Our starting design is a nanobody of 112 residues, modelled against a winged helix-turn-helix transcriptional regulator from Bosea. None of the binders here has been made or assayed, so every structure and every effect on binding is a prediction.

The target sequence is: MKTEDMLIGALLRVPAQAIQRRLIKELNAAGFDELRLPHMAVLQFPGPDKVRPGTLAERAGVSKQAINQLLRSLEGFGYIVRSDVQGEGGARLIHFTERGHAAFSKMVDVLRDIEREWSTELGPERFAQLKALLFLVWDSPLAR

The starting nanobody is: EVQLVESGGGLVQAGGSLRLSCVASGIDISNNLVAWYRQPPGNERDWVATIYKEKTFYADSVKGRFTVSRDNAKNTLYLQMNSLEPEDTATYYCWDDDTDIWGQGTLVTVSS

This is the structural model for those sequences.
Amino acid sequence: MKTEDMLIGALLRVPAQAIQRRLIKELNAAGFDELRLPHMAVLQFPGPDKVRPGTLAERAGVSKQAINQLLRSLEGFGYIVRSDVQGEGGARLIHFTERGHAAFSKMVDVLRDIEREWSTELGPERFAQLKALLFLVWDSPLAR
Amino acid sequence: EVQLVESGGGLVQAGGSLRLSCVASGIDISNNLVAWYRQPPGNERDWVATIYKEKTFYADSVKGRFTVSRDNAKNTLYLQMNSLEPEDTATYYCWDDDTDIWGQGTLVTVSS
């Protein structure tokens, strides 16, 4: 199969899914064994700390009902709490607990490991170019 | 049909105790994340306690006073509430994560 036979959606989706599976595996191995793939809709960078549930739903491209179910799971496992004081717009903000911060920190460490592996496989210059191009798309109307 | 049915609510004086039950039918909750929430009058639902396998988790406001447990043979979730305070007045709901199903709730009123 050659590059011109692939569409960009598949080229992005497959590596992204592999990263997410790796993150859950490493988080579970580190003692956060309650976490499952759907929780990544909430935990993915930049994370839920000090964010409204509606913003998390928009980020993940899912309904408010779906995000609130995931938040209830994470709350029940002791990763997040809701603020006691409603923020602007009437919604309580999400905050990490100490355990939530620990899980998120581990996730970032694994992401750094993944980037080192990709840099080694592709070469540092090519990996840097890939990140730069992805950032241009991310910071553009194409991602909105 | 999956159903969760809460019971055991009622009127109790401050300092008293109640035990709430949540009977599940149509689903085996033995290994699920199952939780108690409460909705004080005029407020949103707040998380109270969770049981997942052998692990239990509690909101800070209820730690040391409430105990969540499960009887797998009866497919039933319990909430033992001790040292009740007027601030504990709420409708209590059980919730199952796998199905995203709520019970109908049971009212607990704590009088001074």
């Amino acid at each position: 199969m050659k590059t011109e036979d692939m569409l960009i959606g598949a080229l992005l989706r497959v590596p992204a899914q592999a990263i997410q599976r790796r993150l859950i595996k490493e988080l579970n191995a580190a003692g956060f064994d309650e976490l499952r793939l759907p929780h990544m809709a909430v935990l993915q960078f930049p994370g839920p700390d000090k964010v409204r549930p509606g913003t998390l739903a928009e980020r993940a491209g899912v309904s408010k009902q779906a995000i609130n179910q995931l938040l209830r799971s994470l709350e029940g496992f002791g990763y997040i709490v809701r603020s006691d004081v409603q923020g602007e717009g009437g919604a309580r903000l999400i905050h990490f607990t100490e355990r939530g911060h620990a899980a998120f920190s581990k996730m970032v460490d694994v992401l750094r490991d993944i980037e080192r592996e990709w840099s080694t496989e592709l070469g540092p210059e090519r990996f840097a170019q890939l990140k730069a191009l992805l950032f241009l798309v991310w910071d553009s109307p194409l991602a909105r | 049909e999956v159903q969760l049915v809460e019971s055991g609510g009622g009127l109790v004086q401050a300092g008293g105790s109640l035990r709430l039950s949540c009977v599940a039918s149509g689903i085996d909750i033995s290994n699920n994340l199952v939780a108690w929430y409460r909705q004080p009058p005029g407020n949103e639902r707040d998380w109270v306690a969770t049981i997942y396998k052998e692990k239990t988790f509690y909101a800070d406001s209820v730690k040391g006073r409430f105990t969540v447990s499960r009887d797998n043979a009866k497919n039933t979730l319990y909430l033992q509430m001790n040292s009740l305070e007027p601030e504990d007045t709420a409708t209590y709901y059980c919730w199952d994560d796998d199905t995203d199903i709520w019970g109908q709730g049971t009212l607990v009123t704590v009088s001074s």

We number residues sequentially along each chain, without an antibody numbering scheme. The nanobody sits against a helical stretch of the target running from Q65 to F77, and it uses its framework as well as its loops. From the framework, Y37 and W102 lie against the target's R72, W47 covers E75 and G76, and D46 forms a salt bridge with R92.

In CDR1, L33 touches the target's S73 and F77. In CDR2, T50, Y52 and F57 gather around G76 and F77, while K55 pairs with the acidic D33 and E34 of a target loop. Y52 also hydrogen bonds to the target's R36, which has the binder's like-charged K53 nearby. In CDR3, W95 rests on Q69 and R72, the backbone of D97 hydrogen bonds to Q69, and D100 forms a salt bridge with R72. Substitutions always refer to the nanobody, and each design is built on the best one so far, which we call the current lead.

We begin with F57Y, in CDR2, which is computed to be about neutral. Tyrosine keeps the ring contacts that phenylalanine makes with the target's G76 and F77, and it adds a contact and a hydrogen bond with E34. Meanwhile, the binder's K55 loses its salt bridge to that same glutamate. One polar interaction may simply be replacing another, and the starting design remains the current lead.

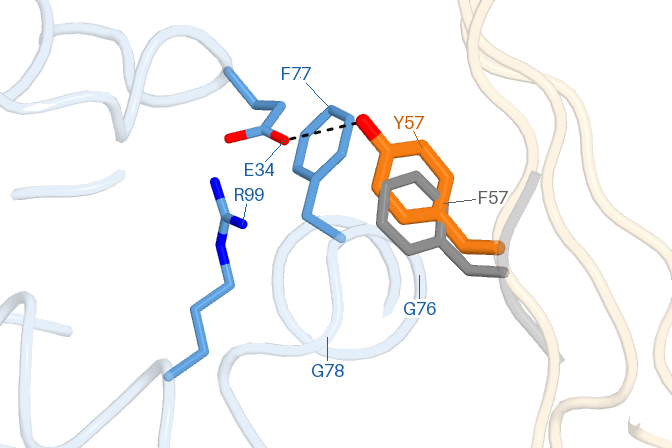
F57Y beside the target's E34, G76 and F77, with the old side chain in gray, the new one in orange and target residues in blue. Dashes in these pictures mark polar contacts in a single prediction; a bond that most other predictions lack is treated as absent in the text.

Next comes L33A, in CDR1, and it gives a better predicted binder. Leucine touches both S73 and F77 on the target, whereas alanine touches only F77. Elsewhere, the binder's F57 gains contact with E34, and W95 loses contact with Q69. The contacts alone do not explain the gain, though a branched, nonpolar side chain may be an awkward neighbor for the hydroxyl of S73. We carry A33 forward.

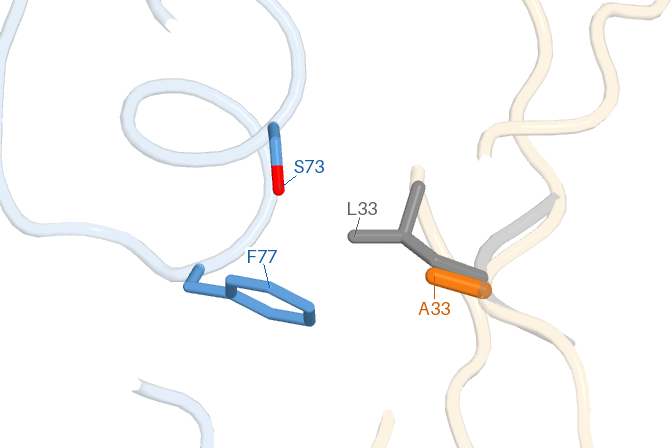
L33A with the target's S73 and F77.

Now take D98E+D100I, both in CDR3. This pair is computed to be strongly unfavorable. In the current lead, D98 only grazes the target's Q69, while D100 lies against Q69 and forms the salt bridge with R72. After the substitutions, the nanobody can no longer be placed on the target with confidence. Isoleucine cannot pair with an arginine's charge, which makes position 100 the natural suspect, but we cannot separate its effect from that of the longer acid at 98. We keep both aspartates.

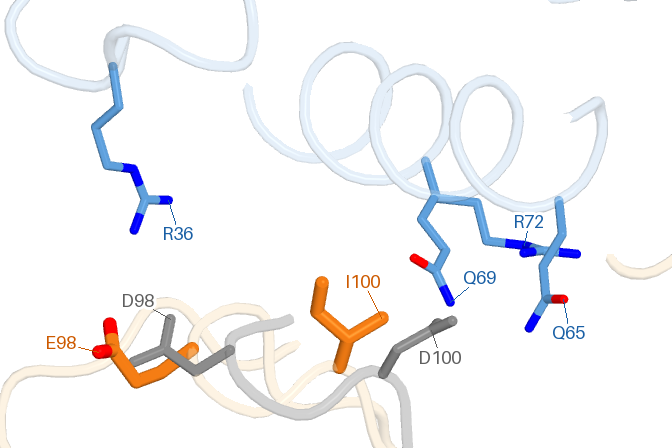
D98E+D100I with the target's R36, Q65, Q69 and R72.

With A33Q+E54G, in CDR1 and CDR2, we get a better predicted binder. Glutamine keeps alanine's contact with the target's F77, reaches S73, and hydrogen bonds to R36 and to both the side chain and the backbone of S73. The binder's D97, in turn, gives up a hydrogen bond to S73 and gains one to Q69. Position 54 has no steady contact with the target as either glutamate or glycine.

Glutamine suits this mixed surface chemically, since its methylenes can lie against a ring while its amide both donates and accepts hydrogen bonds. Still, glycine could be contributing through the shape of CDR2, so the gain belongs to the pair. Both substitutions enter the current lead.

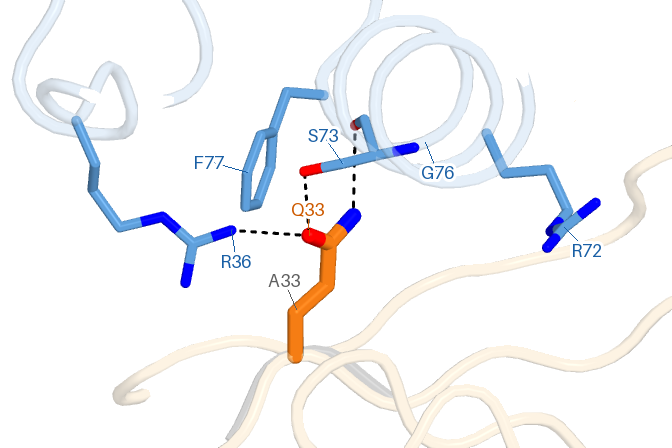
A33Q with the target's R36, R72, S73, G76 and F77.

What about Q33S? It makes a poorer predicted binder. Serine still touches the target's F77, but glutamine's hydrogen bonds to R36 and S73 are gone. The binder's D97 shifts its side-chain hydrogen bond from Q69 back to S73, W95 regains contact with Q69, and T50 loses a hydrogen bond to the backbone of G76. Because G54 is present on both sides of this comparison, we can see that the glutamine itself matters. Polarity alone seems insufficient without the length to reach a partner, and Q33 stays.

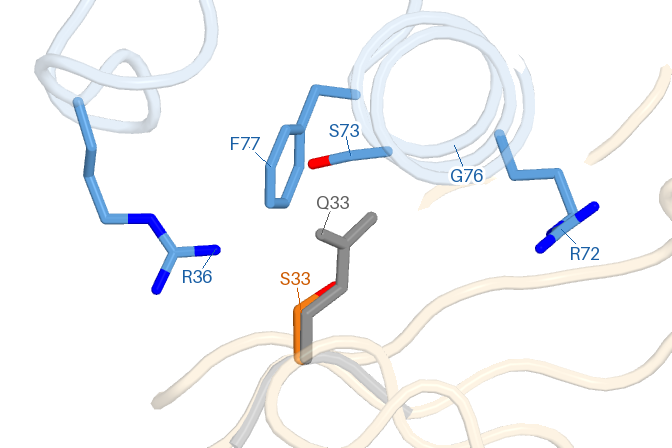
Q33S with the target's R36, R72, S73, G76 and F77.

We return to F57Y, this time on the lead carrying Q33 and G54, and predicted binding is essentially unchanged. Phenylalanine here already touches the target's E34, G76 and F77. Tyrosine keeps these contacts and adds a hydrogen bond to E34. The binder's K55 is no longer close to the like charge of R99, but T50 loses its bond to the G76 backbone. In both backgrounds, then, the hydroxyl is tolerated without a clear net benefit, and we keep F57.

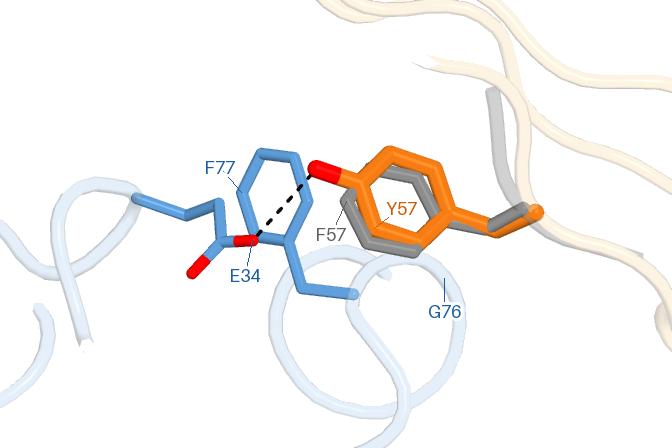
F57Y with the target's E34, G76 and F77.

Moving to CDR3, W95G is a much poorer predicted binder. The tryptophan lies against the target's R72, and with glycine in its place no reliable pose emerges. An indole offers a broad, electron-rich face to an arginine, while glycine offers no side chain and also loosens the backbone. The likely cost is the loss of that supporting surface, so the current lead keeps W95.

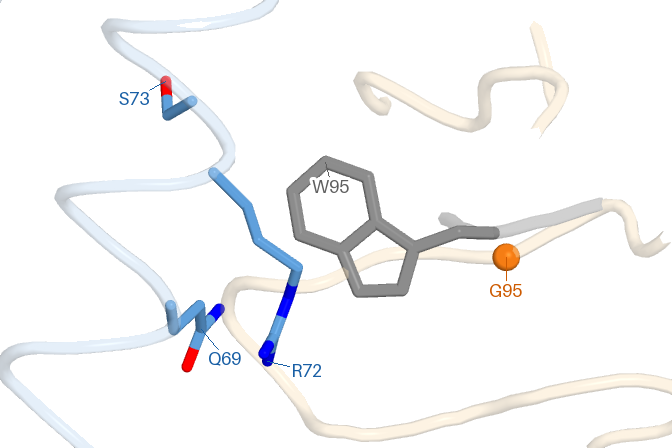
W95G laid onto the earlier design's pose, with the target's Q69, R72 and S73.

The substitution Y52V, in CDR2, is computed to be highly unfavorable. In the current lead, tyrosine spans the target's E34 and F77, while valine reaches only F77. The binder also loses the hydrogen bonds from Q33 to R36 and from T50 to the G76 backbone, although K55 moves away from R99. We can infer that a long aromatic side chain bridges the target's loop and helix in a way that a short, branched one cannot. Y52 is retained.

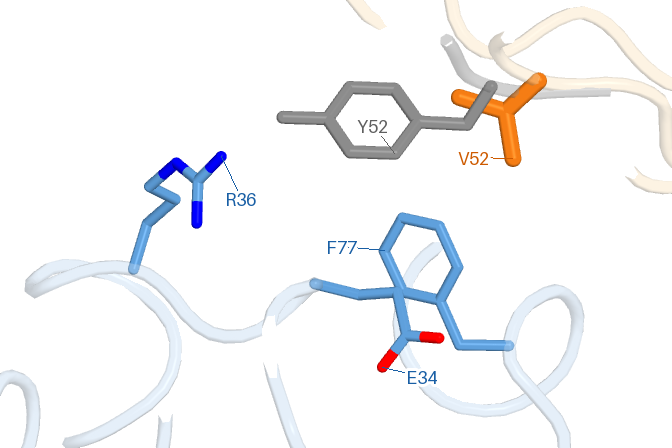
Y52V with the target's E34, R36 and F77.

Back in CDR1, Q33N yields a poorer predicted binder. Asparagine has the same amide as glutamine, on a chain shorter by one methylene. It still touches the target's F77 and hydrogen bonds to S73, but it misses R36 and the S73 backbone. The binder's D97 picks up a bond to S73, while T50 loses its bond to G76 and F57 loses contact with E34. Together with the serine result, this suggests that the amide needs glutamine's reach, and we stay with Q33.

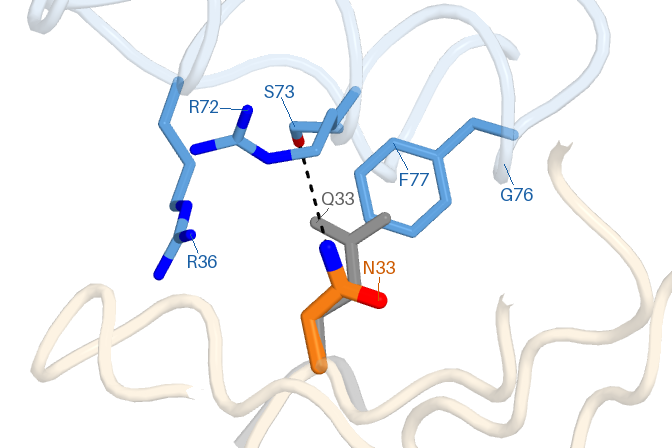
Q33N with the target's R36, R72, S73, G76 and F77.

Consider W95F, which is computed to be very unfavorable. Where tryptophan rests on the target's R72, phenylalanine leaves us without a trustworthy model of the complex. So keeping an aromatic ring is not enough. The larger indole may be needed to cover the arginine or to support the surrounding binder residues, though without a pose we cannot tell which. The current lead is unchanged.

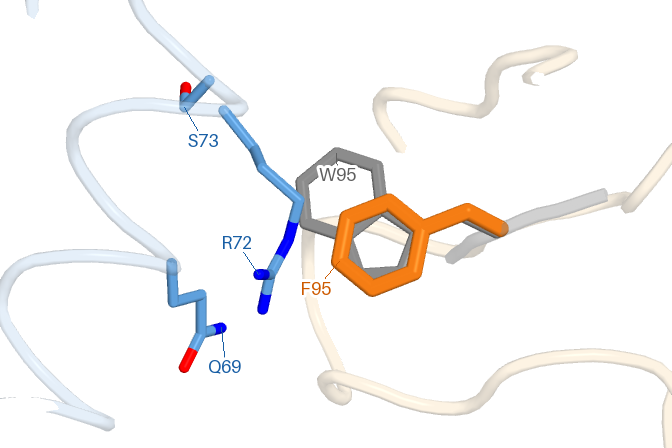
W95F laid onto the earlier design's pose, with the target's Q69, R72 and S73.

The design with D97Q+D100R, both in CDR3, is a far poorer predicted binder. In the current lead, D97 forms a salt bridge with the target's R36 and hydrogen bonds to Q69, and D100 pairs with R72. The variant has no dependable placement. It removes both negative charges from a basic patch and introduces a positive one where R72 would sit, so repulsion is a plausible cause. Neither substitution is tested alone, and neither is carried forward.

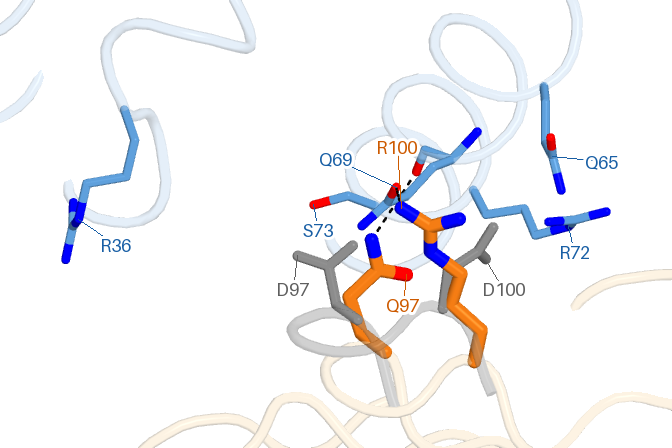
D97Q+D100R with the target's R36, Q65, Q69, R72 and S73.

In CDR2, Y52D+F57Y is computed to be markedly unfavorable. The original rings both touch the target's E34 and F77, with F57 also covering G76, and the altered nanobody finds no convincing position. Since F57Y alone is about neutral on this same lead, suspicion falls on Y52D. Aspartate removes the ring, as valine does, and would also bring a negative charge near E34. We set this design aside.

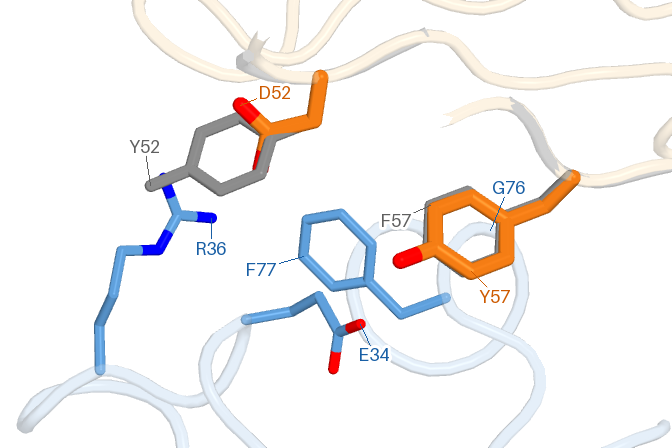
Y52D+F57Y laid onto the earlier design's pose, with the target's E34, R36, G76 and F77.

F57L+W95N changes CDR2 and CDR3 together, and the result is a much poorer predicted binder. It removes the ring over the target's E34, G76 and F77 along with the indole against R72, and the binding mode becomes uncertain. The other substitutions at 95 suggest that losing tryptophan could be enough to explain this. We therefore learn little about leucine at 57, and the current lead stands.

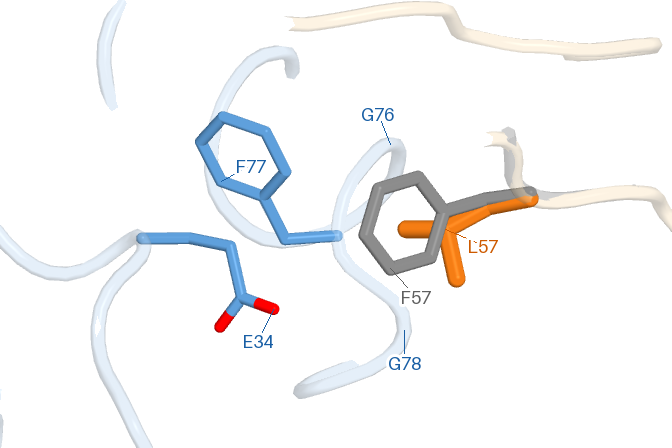
F57L laid onto the earlier design's pose, with the target's E34, G76, F77 and G78.

For Y52Q+W95E, again in CDR2 and CDR3, the computed effect is severely unfavorable. Y52's contacts with the target's E34 and F77, and W95's with R72, give way to a complex that cannot be modelled with confidence. A glutamate near R72 might look attractive, but its charge does not rescue this design. Both positions have proved sensitive on their own, so either substitution could be responsible, and we keep both aromatics.

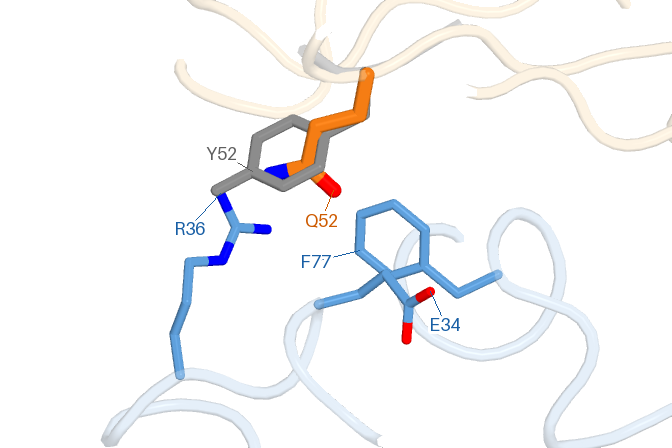
Y52Q laid onto the earlier design's pose, with the target's E34, R36 and F77.

Now D97M, in CDR3, which is computed to be favorable. Aspartate's salt bridge with the target's R36 and its side-chain hydrogen bond to Q69 disappear, and the binder's Q33 also loses its bond to R36. Methionine keeps the backbone hydrogen bond to Q69 and lays its flexible side chain along Q69 and S73. Close contact with the helix may be worth more here than a charged interaction, since an aspartate pays heavily to shed water. This design becomes the current lead.

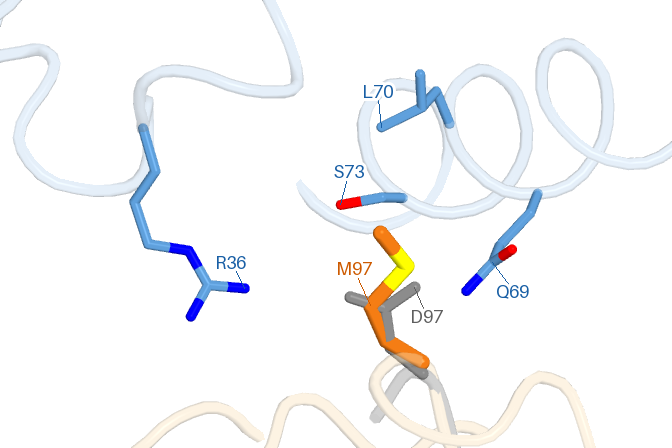
D97M with the target's R36, Q69, L70 and S73.

That brings us to the best design overall, which carries L33Q+E54G+D97M relative to the start. It is a far better predicted binder than the starting nanobody, and its interface is modelled with confidence.

Its sequence is: EVQLVESGGGLVQAGGSLRLSCVASGIDISNNQVAWYRQPPGNERDWVATIYKGKTFYADSVKGRFTVSRDNAKNTLYLQMNSLEPEDTATYYCWDMDTDIWGQGTLVTVSS

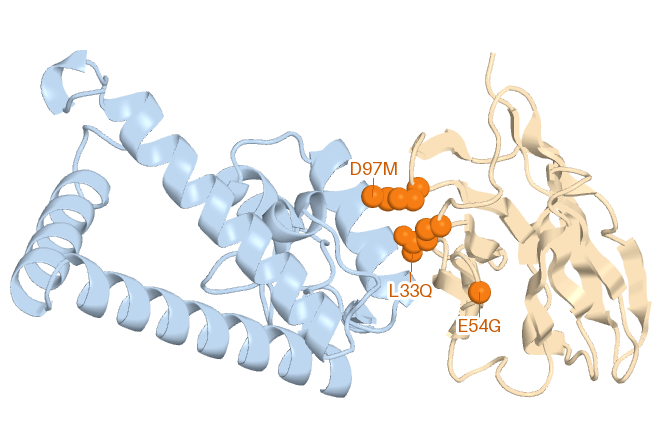
The whole final complex, with the target in pale blue, the binder in pale orange and the side chains that differ from the start as orange spheres.

So what does this target want from a binder? The predictions favor aromatic cover for its helix, with tryptophan at binder position 95 against R72 and tyrosine at 52 spanning E34 and F77. At 57, phenylalanine and tyrosine serve about equally over G76 and F77. Around S73, they favor long, unbranched, uncharged side chains: glutamine at 33 to hydrogen bond with the serine, and methionine at 97 to lie along it and Q69. Neither needs a bond to R36 in the best design.

They also favor keeping an acid at 100 opposite R72, although that evidence comes only from paired substitutions. Glycine at 54 is compatible, with its own contribution unknown. The remaining support is modelled but never varied: Y37 and W102 at R72, W47 and T50 at G76, K55 with D33 and E34, and E44 and D46 with R92. What the predictions warn against is shrinking the aromatics at 52 or 95, shortening the glutamine at 33, and, more tentatively, putting a nonpolar or positive side chain in place of the aspartate that faces R72.